# Substitutions in a minibinder against protein S100

A methionine lies at the edge of a hydrophobic patch on protein S100 from Percomorphaceae fish, with acidic residues nearby. A 63-residue minibinder is modelled with two helices across this patch.

Target sequence: MKKVSTLTNAMVSLTEVFHKYSGKEGDKNKLSKGELKALFKAELGDMLNDPKDPAAVDKFMKELDVNKDGEVDFEEFSILFAALTMSCNEFFETKGK

Starting binder: SMRARIERMIHQLEIAINADRGWAKLLEASGKPEYEELIQATKRVIAMFEERLRKAEEELANQ

This is the structural model for those sequences.
Amino acid sequence: MKKVSTLTNAMVSLTEVFHKYSGKEGDKNKLSKGELKALFKAELGDMLNDPKDPAAVDKFMKELDVNKDGEVDFEEFSILFAALTMSCNEFFETKGK
Amino acid sequence: SMRARIERMIHQLEIAINADRGWAKLLEASGKPEYEELIQATKRVIAMFEERLRKAEEELANQ
């Protein structure tokens, strides 16, 4: 049961989402380029308004170093998430004025 | 080592910069004018990371 504090639930949910997509081959604990693309389409589609535009997601993937190196581990995924969250926080602080 | 620690910091900053650059491009591709302020906020965070990266690269060169 995930009836814990909001912050704890966010931490657990992030971890679970990563493994939902990286675990398709059992013991695999890294996201391939395709798995990361699937994750973004499925889990961030609401924010992106229509992830059915493959050019937009492909542009995002092109900016990530993963397009050149193949796979993203959980540490790298966590850094990516933090960067996106910091951008949301910067936006929130600006709007709150 | 000090060199190895700085190299790890550089790697992490590069991931963060690439992620936010990609994020800005995704937001721009949406075509939604309500994202303009979020796009600009994202670019401000990119600039902050880029400054930290430049400082880390300078520190590495001094090792």

All structures here are computed, so every effect on binding is a prediction rather than a measurement. Substitutions are always in the binder, and each mutant is built on and compared with the incumbent, the best design so far.

## A16V, D20S, G22Y, T42Y

Does this mutant outperform the starting design? No, predicted binding is far worse. Binder D20 originally hydrogen-bonds to target S87, which T42 also touches. Tyrosines at 22 and 42 may crowd the interface, but without a reliable pose this is conjecture.

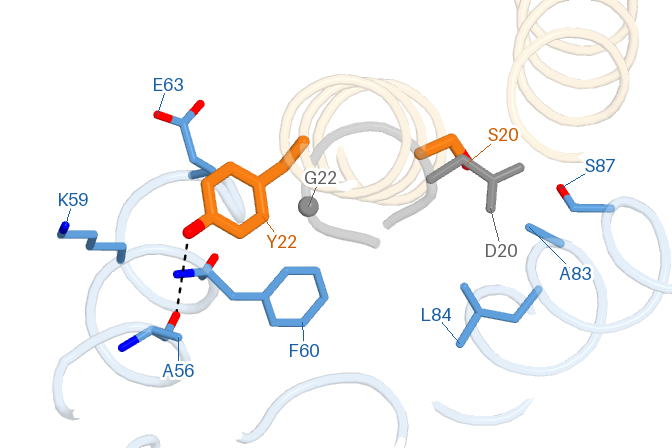
G22Y and D20S near target F60, E63 and S87, with old side chains gray, new ones orange and target residues blue. Throughout, dashed lines are the polar contacts of just the one model drawn; the text goes by what most predictions agree on, which may be fewer bonds.

## R8E, K32P, E37M, V45F

What do these substitutions do to binding? They are predicted to impair it. Binder V45 rests against target M86 and E90, where phenylalanine may be too large. No convincing pose emerges to test that idea.

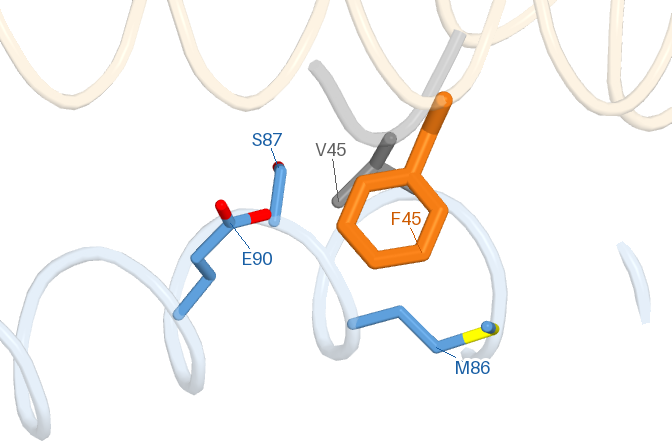
V45F beside target M86, S87 and E90.

## L26I, K32I, E37M

What's the likely effect here? Likely a loss in binding. Binder L26 meets target L48, A56 and F60. Isoleucine stays hydrophobic but branches nearer the backbone, which could fit poorly, though the mutant's placement is uncertain.

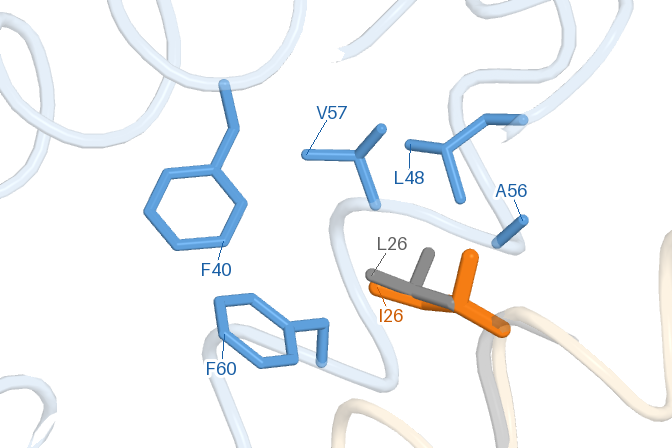
L26I laid onto the earlier design's pose, near target L48, A56 and F60.

## Q12Y, A19V, D20V, L26M

Does this combination beat the incumbent? No, it is predicted to underperform. The substitutions remove side chains that hydrogen-bond to target E75 and S87, and enlarge binder A19 against target L80. With no dependable pose, the cause stays open.

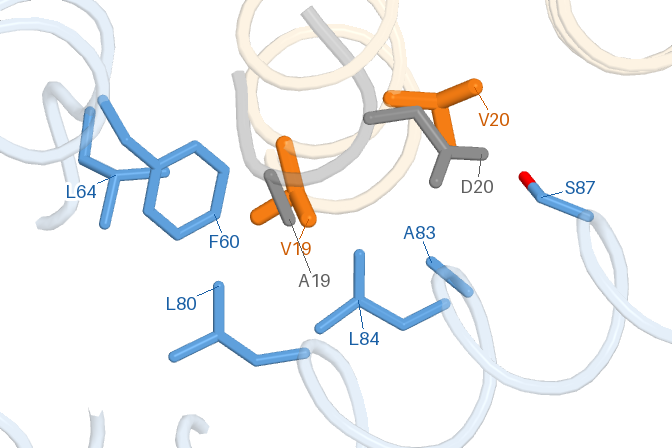
A19V and D20V near target L80, A83 and S87.

## Q12L, R44W, F49W

How do these substitutions affect binding? They weaken it in the model. Binder R44 forms a salt bridge with target E90 and a hydrogen bond with T94. Tryptophan cannot replace that charge, a plausible cost, although the new contacts are unresolved.

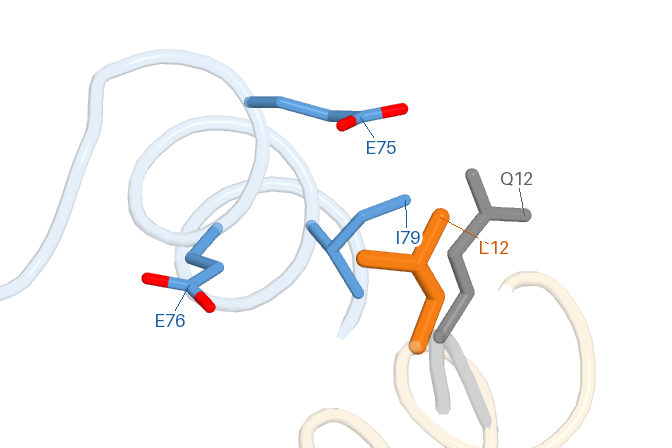
Q12L beside target E75, E76 and I79.

## A16E, D20G, L26K

What should we expect from this mutant? Likely a large loss. It brings charges toward hydrophobic target residues, I79 at binder position 16 and L48 and F60 at position 26. Burying them would be costly, but no trustworthy pose confirms this.

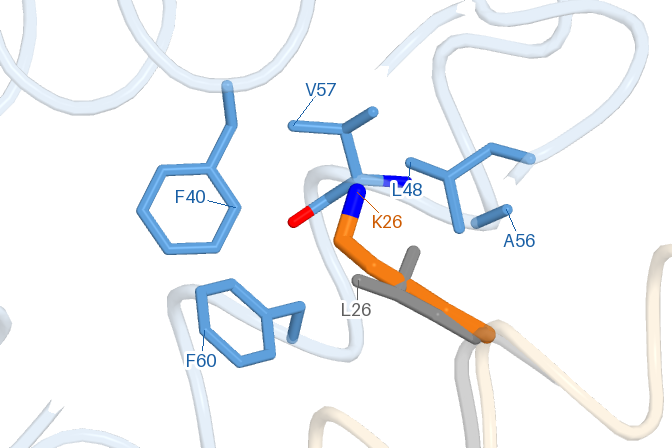
L26K laid onto the earlier design's pose, near target L48, A56 and F60.

## E14R, K25S, A29S, L38M

Is this mutant better than the incumbent? Yes, it is predicted to outperform it. Binder L38 contacts target F91, and the longer, flexible methionine reaches C88 too. Binder L26 and L27 gain contact with target M47, while R14 and S29 only graze the surface. Better packing may outweigh losing the salt bridge from binder K25 to target E63, though no substitution is isolated. All four carry forward.

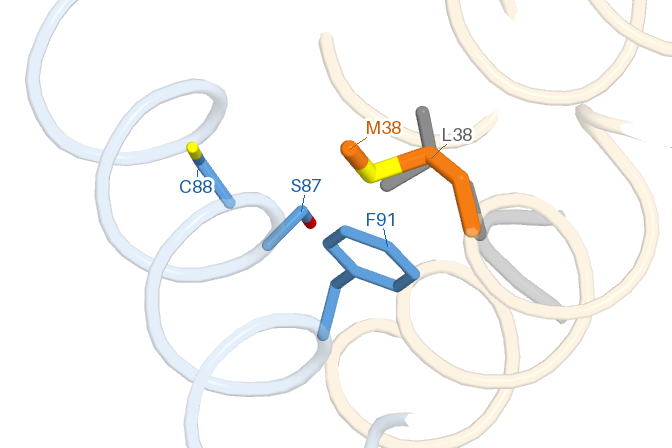
L38M beside target S87, C88 and F91.

## I15V, E37Q, F49I

What does this set do to binding? It is predicted to impair it. Binder position 15 loses contact with target E76, and position 49 leaves A83 and M86. The smaller side chains probably underfill the interface, despite a new salt bridge from binder R8 to target E75.

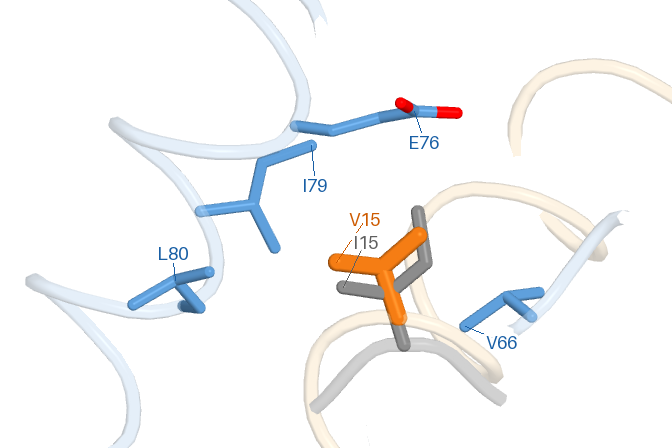
I15V near target V66, E76, I79 and L80.

## N18G

What's the likely effect of N18G? Likely a gain. Binder N18 hydrogen-bonds to the backbone of target E63 and touches V66, whereas glycine only brushes E63 and L64. Binder R21 now lies against E63, while L26 loses target M47. Removing the side chain may let the helix settle better, but the contacts do not clearly explain the gain. G18 joins the incumbent.

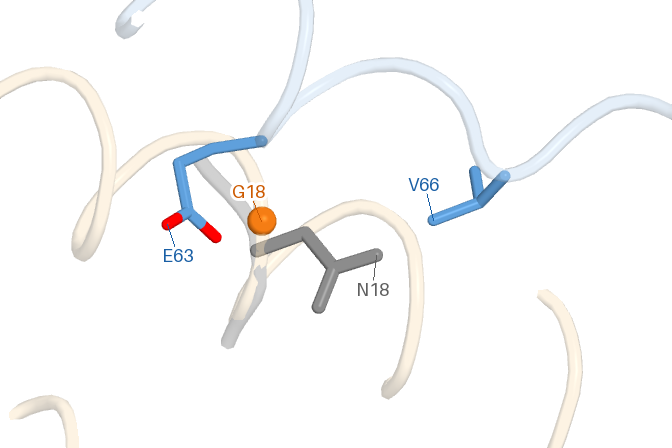
N18G beside target E63 and V66.

## Q12Y, D20L, W23F

Does this mutant improve on the incumbent? No, computed binding is far worse. Binder L20 cannot keep the hydrogen bond to target S87. F23 still meets target M47 and L84, but with a smaller ring, and binder L26 loses target F60. A loosened core may outweigh the hydrogen bond that binder Y12 gains with target E75.

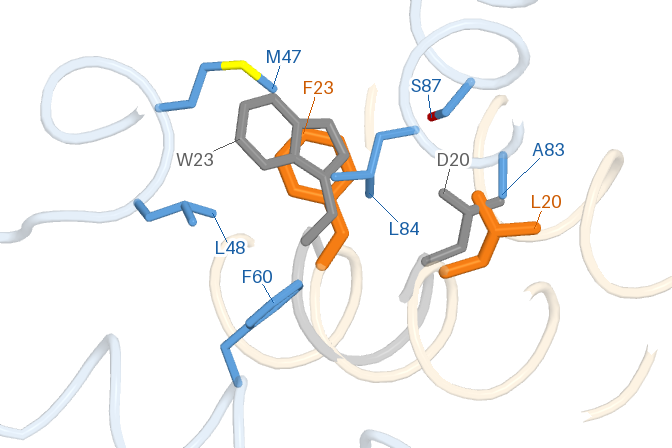
W23F and D20L near target M47, A83, L84 and S87.

## I15Y, W23S, S29Y, M38Y

What happens to binding here? It is predicted to fall sharply. Serine removes the binder's large ring from target M47 and L84, while three tyrosines add bulk elsewhere. Either could matter, and the mutant has no reliable pose.

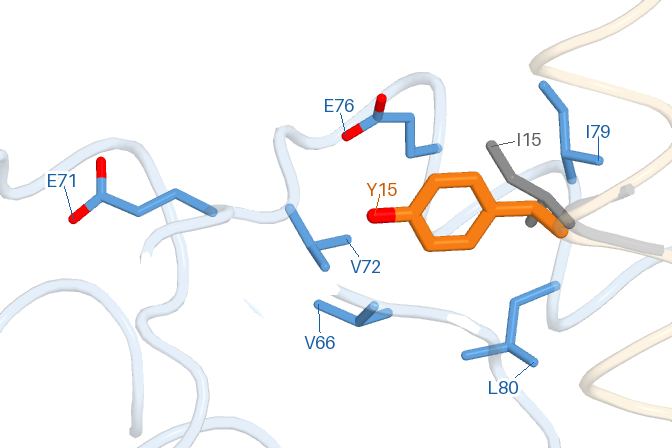
I15Y near target V66, E76, I79 and L80.

## M48R

What is M48R likely to do? Probably nothing appreciable. Binder M48 skims target M86, while arginine forms a salt bridge with E90. That glutamate already pairs with binder R44, so a second partner may add little. M48 stays.

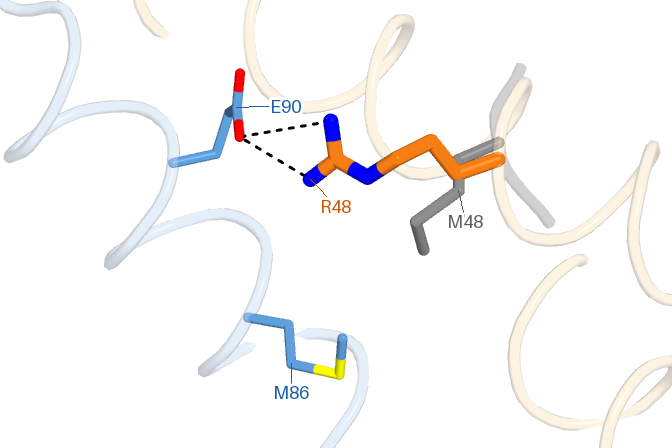
M48R beside target M86 and E90.

## M9E, L26A, S30I

Does this mutant outperform the incumbent? Yes, according to the prediction. Binder A26 gives up target L48 but keeps A56 and F60. I30, replacing a barely engaged serine, packs against target L48, D50 and A56. Binder W23 also reaches L48, and S29 hydrogen-bonds to target K59. Shifting bulk one helical turn along appears to improve the fit, though the substitutions are not tested separately. All three carry forward, including E9, which makes no lasting contact.

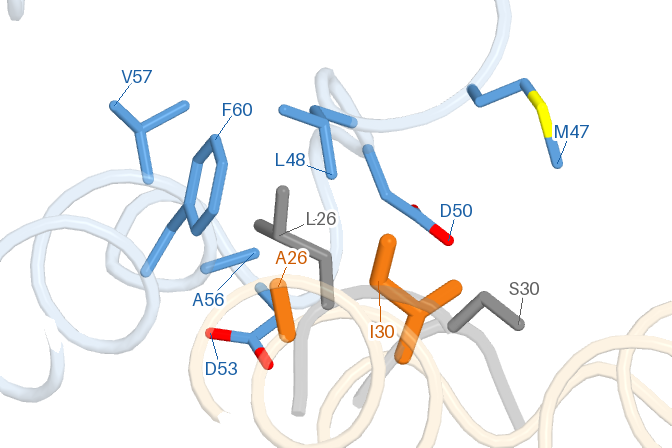
L26A and S30I near target L48, D50, A56 and F60.

## D20N, W23F, S29A, I30S

What do these changes do to binding? They impair it greatly in the model. Binder N20 retains the hydrogen bond to target S87, but positions 23 and 30 both lose target L48. A29 cannot make serine's hydrogen bonds to target D53 and K59, and binder L27 and Y35 leave target M47. This end of the interface seems to loosen collectively.

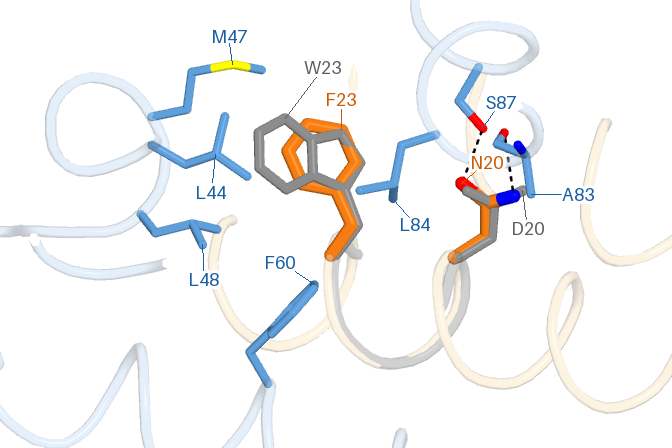
W23F and D20N near target M47, L48, L84 and S87.

## Q12M, S29Y, Y35M, M38T

What's the likely result of this combination? Likely a large loss. Binder Y29 adds packing but forfeits the hydrogen bonds to target D53 and K59. M35 lacks the hydroxyl that bonds to the backbone of target M47, and the short T38 loses target C88 and scarcely reaches F91. These losses probably add up.

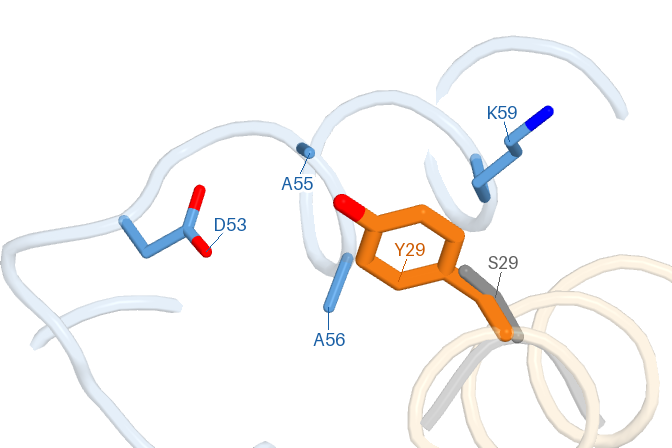
S29Y beside target D53, A55, A56 and K59.

## K32R

Does K32R beat the incumbent? No, predicted performance is on par. In the binder's loop, lysine only grazes target D50, while arginine forms a salt bridge with it. The gain may be offset because binder I30 loses target L48 and Y35 loses its hydrogen bond to target M47. K32 stays.

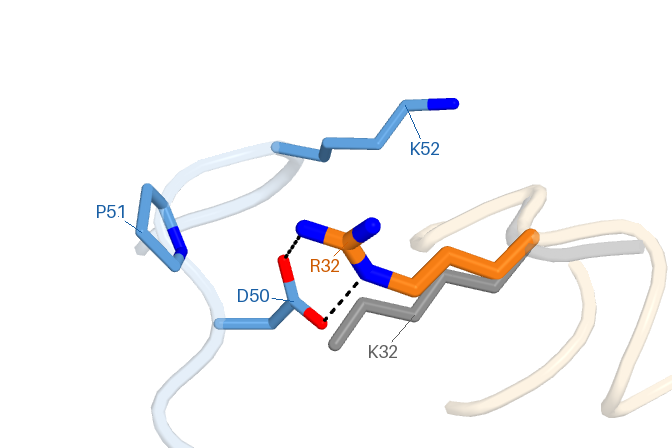
K32R beside target D50, P51 and K52.

## A41L

What does A41L do to binding? It is predicted to impair it severely. Like alanine, leucine contacts target E90 and F91, but it also reaches T94. Binder R44 loses both its salt bridge to E90 and its hydrogen bond to T94. Since this substitution stands alone, displacement of R44 by the added bulk is a reasonable inference.

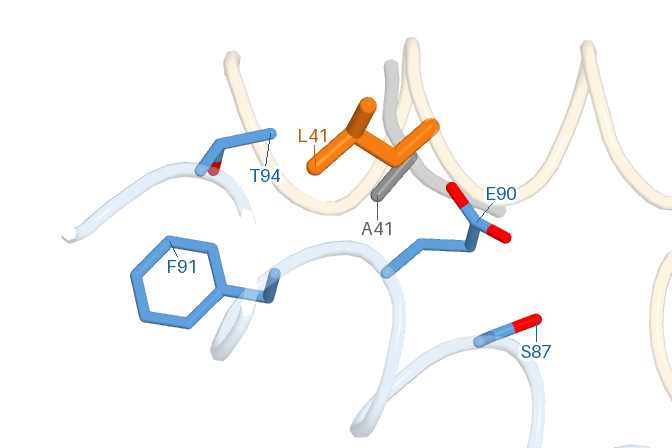
A41L near target E90, F91 and T94.

## A16M

What's the likely effect of A16M? Likely no real change. Methionine packs against target I79 and A83, which binder A16 only brushes. The contacts do not explain why this brings no benefit. A16 stays.

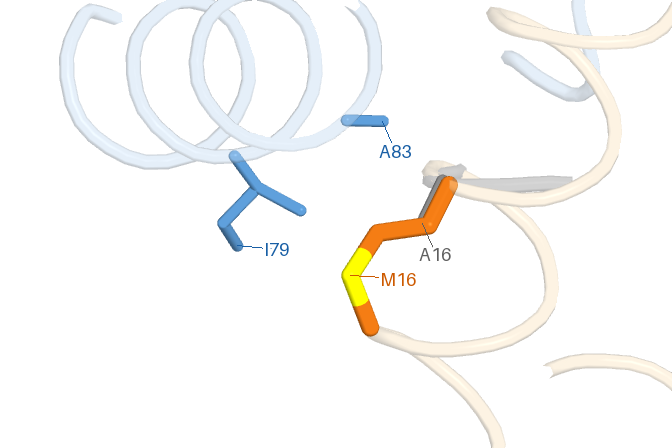
A16M beside target I79 and A83.

## The resulting design

The best design is the M9E, L26A, S30I mutant, which inherits E14R, N18G, K25S, A29S and L38M. It has a confidently modelled interface and is predicted to bind far better than the start.

Final binder: SMRARIEREIHQLRIAIGADRGWASALESIGKPEYEEMIQATKRVIAMFEERLRKAEEELANQ

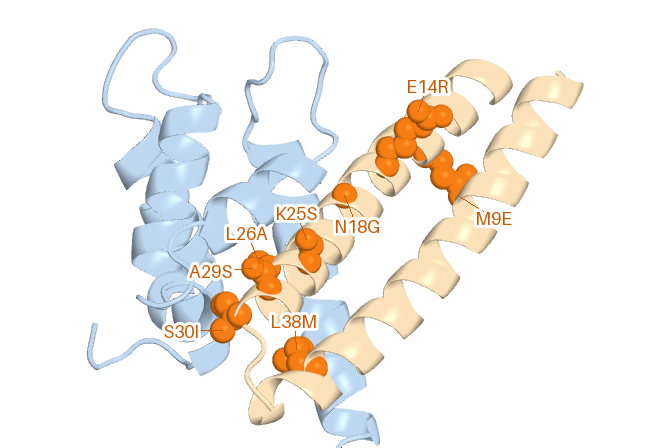
The final complex, with the target pale blue, the binder pale orange and side chains that differ from the start as orange spheres.

## What this target asks of a binder

The predictions favor a hydrophobic core built on binder W23, against target M47, L48 and L84, with a small A26 and a larger I30 beside it. Binder I15 covers target I79 and L80, M38 reaches target C88 and F91, and V45 and F49 cover target M86.

Polar side chains secure the edges: binder D20 with target S87, S29 with target D53 and K59, Y35 with the backbone of target M47, and R44 with target E90 and T94. Most of these preferences rest on combined substitutions. The clearest individual evidence favors glycine over asparagine at binder position 18 and alanine over leucine at 41.

The predictions argue against shrinking W23, pointing charges into the hydrophobic patch, or adding bulk that displaces R44. Extra salt bridges or packing do not by themselves improve predicted binding.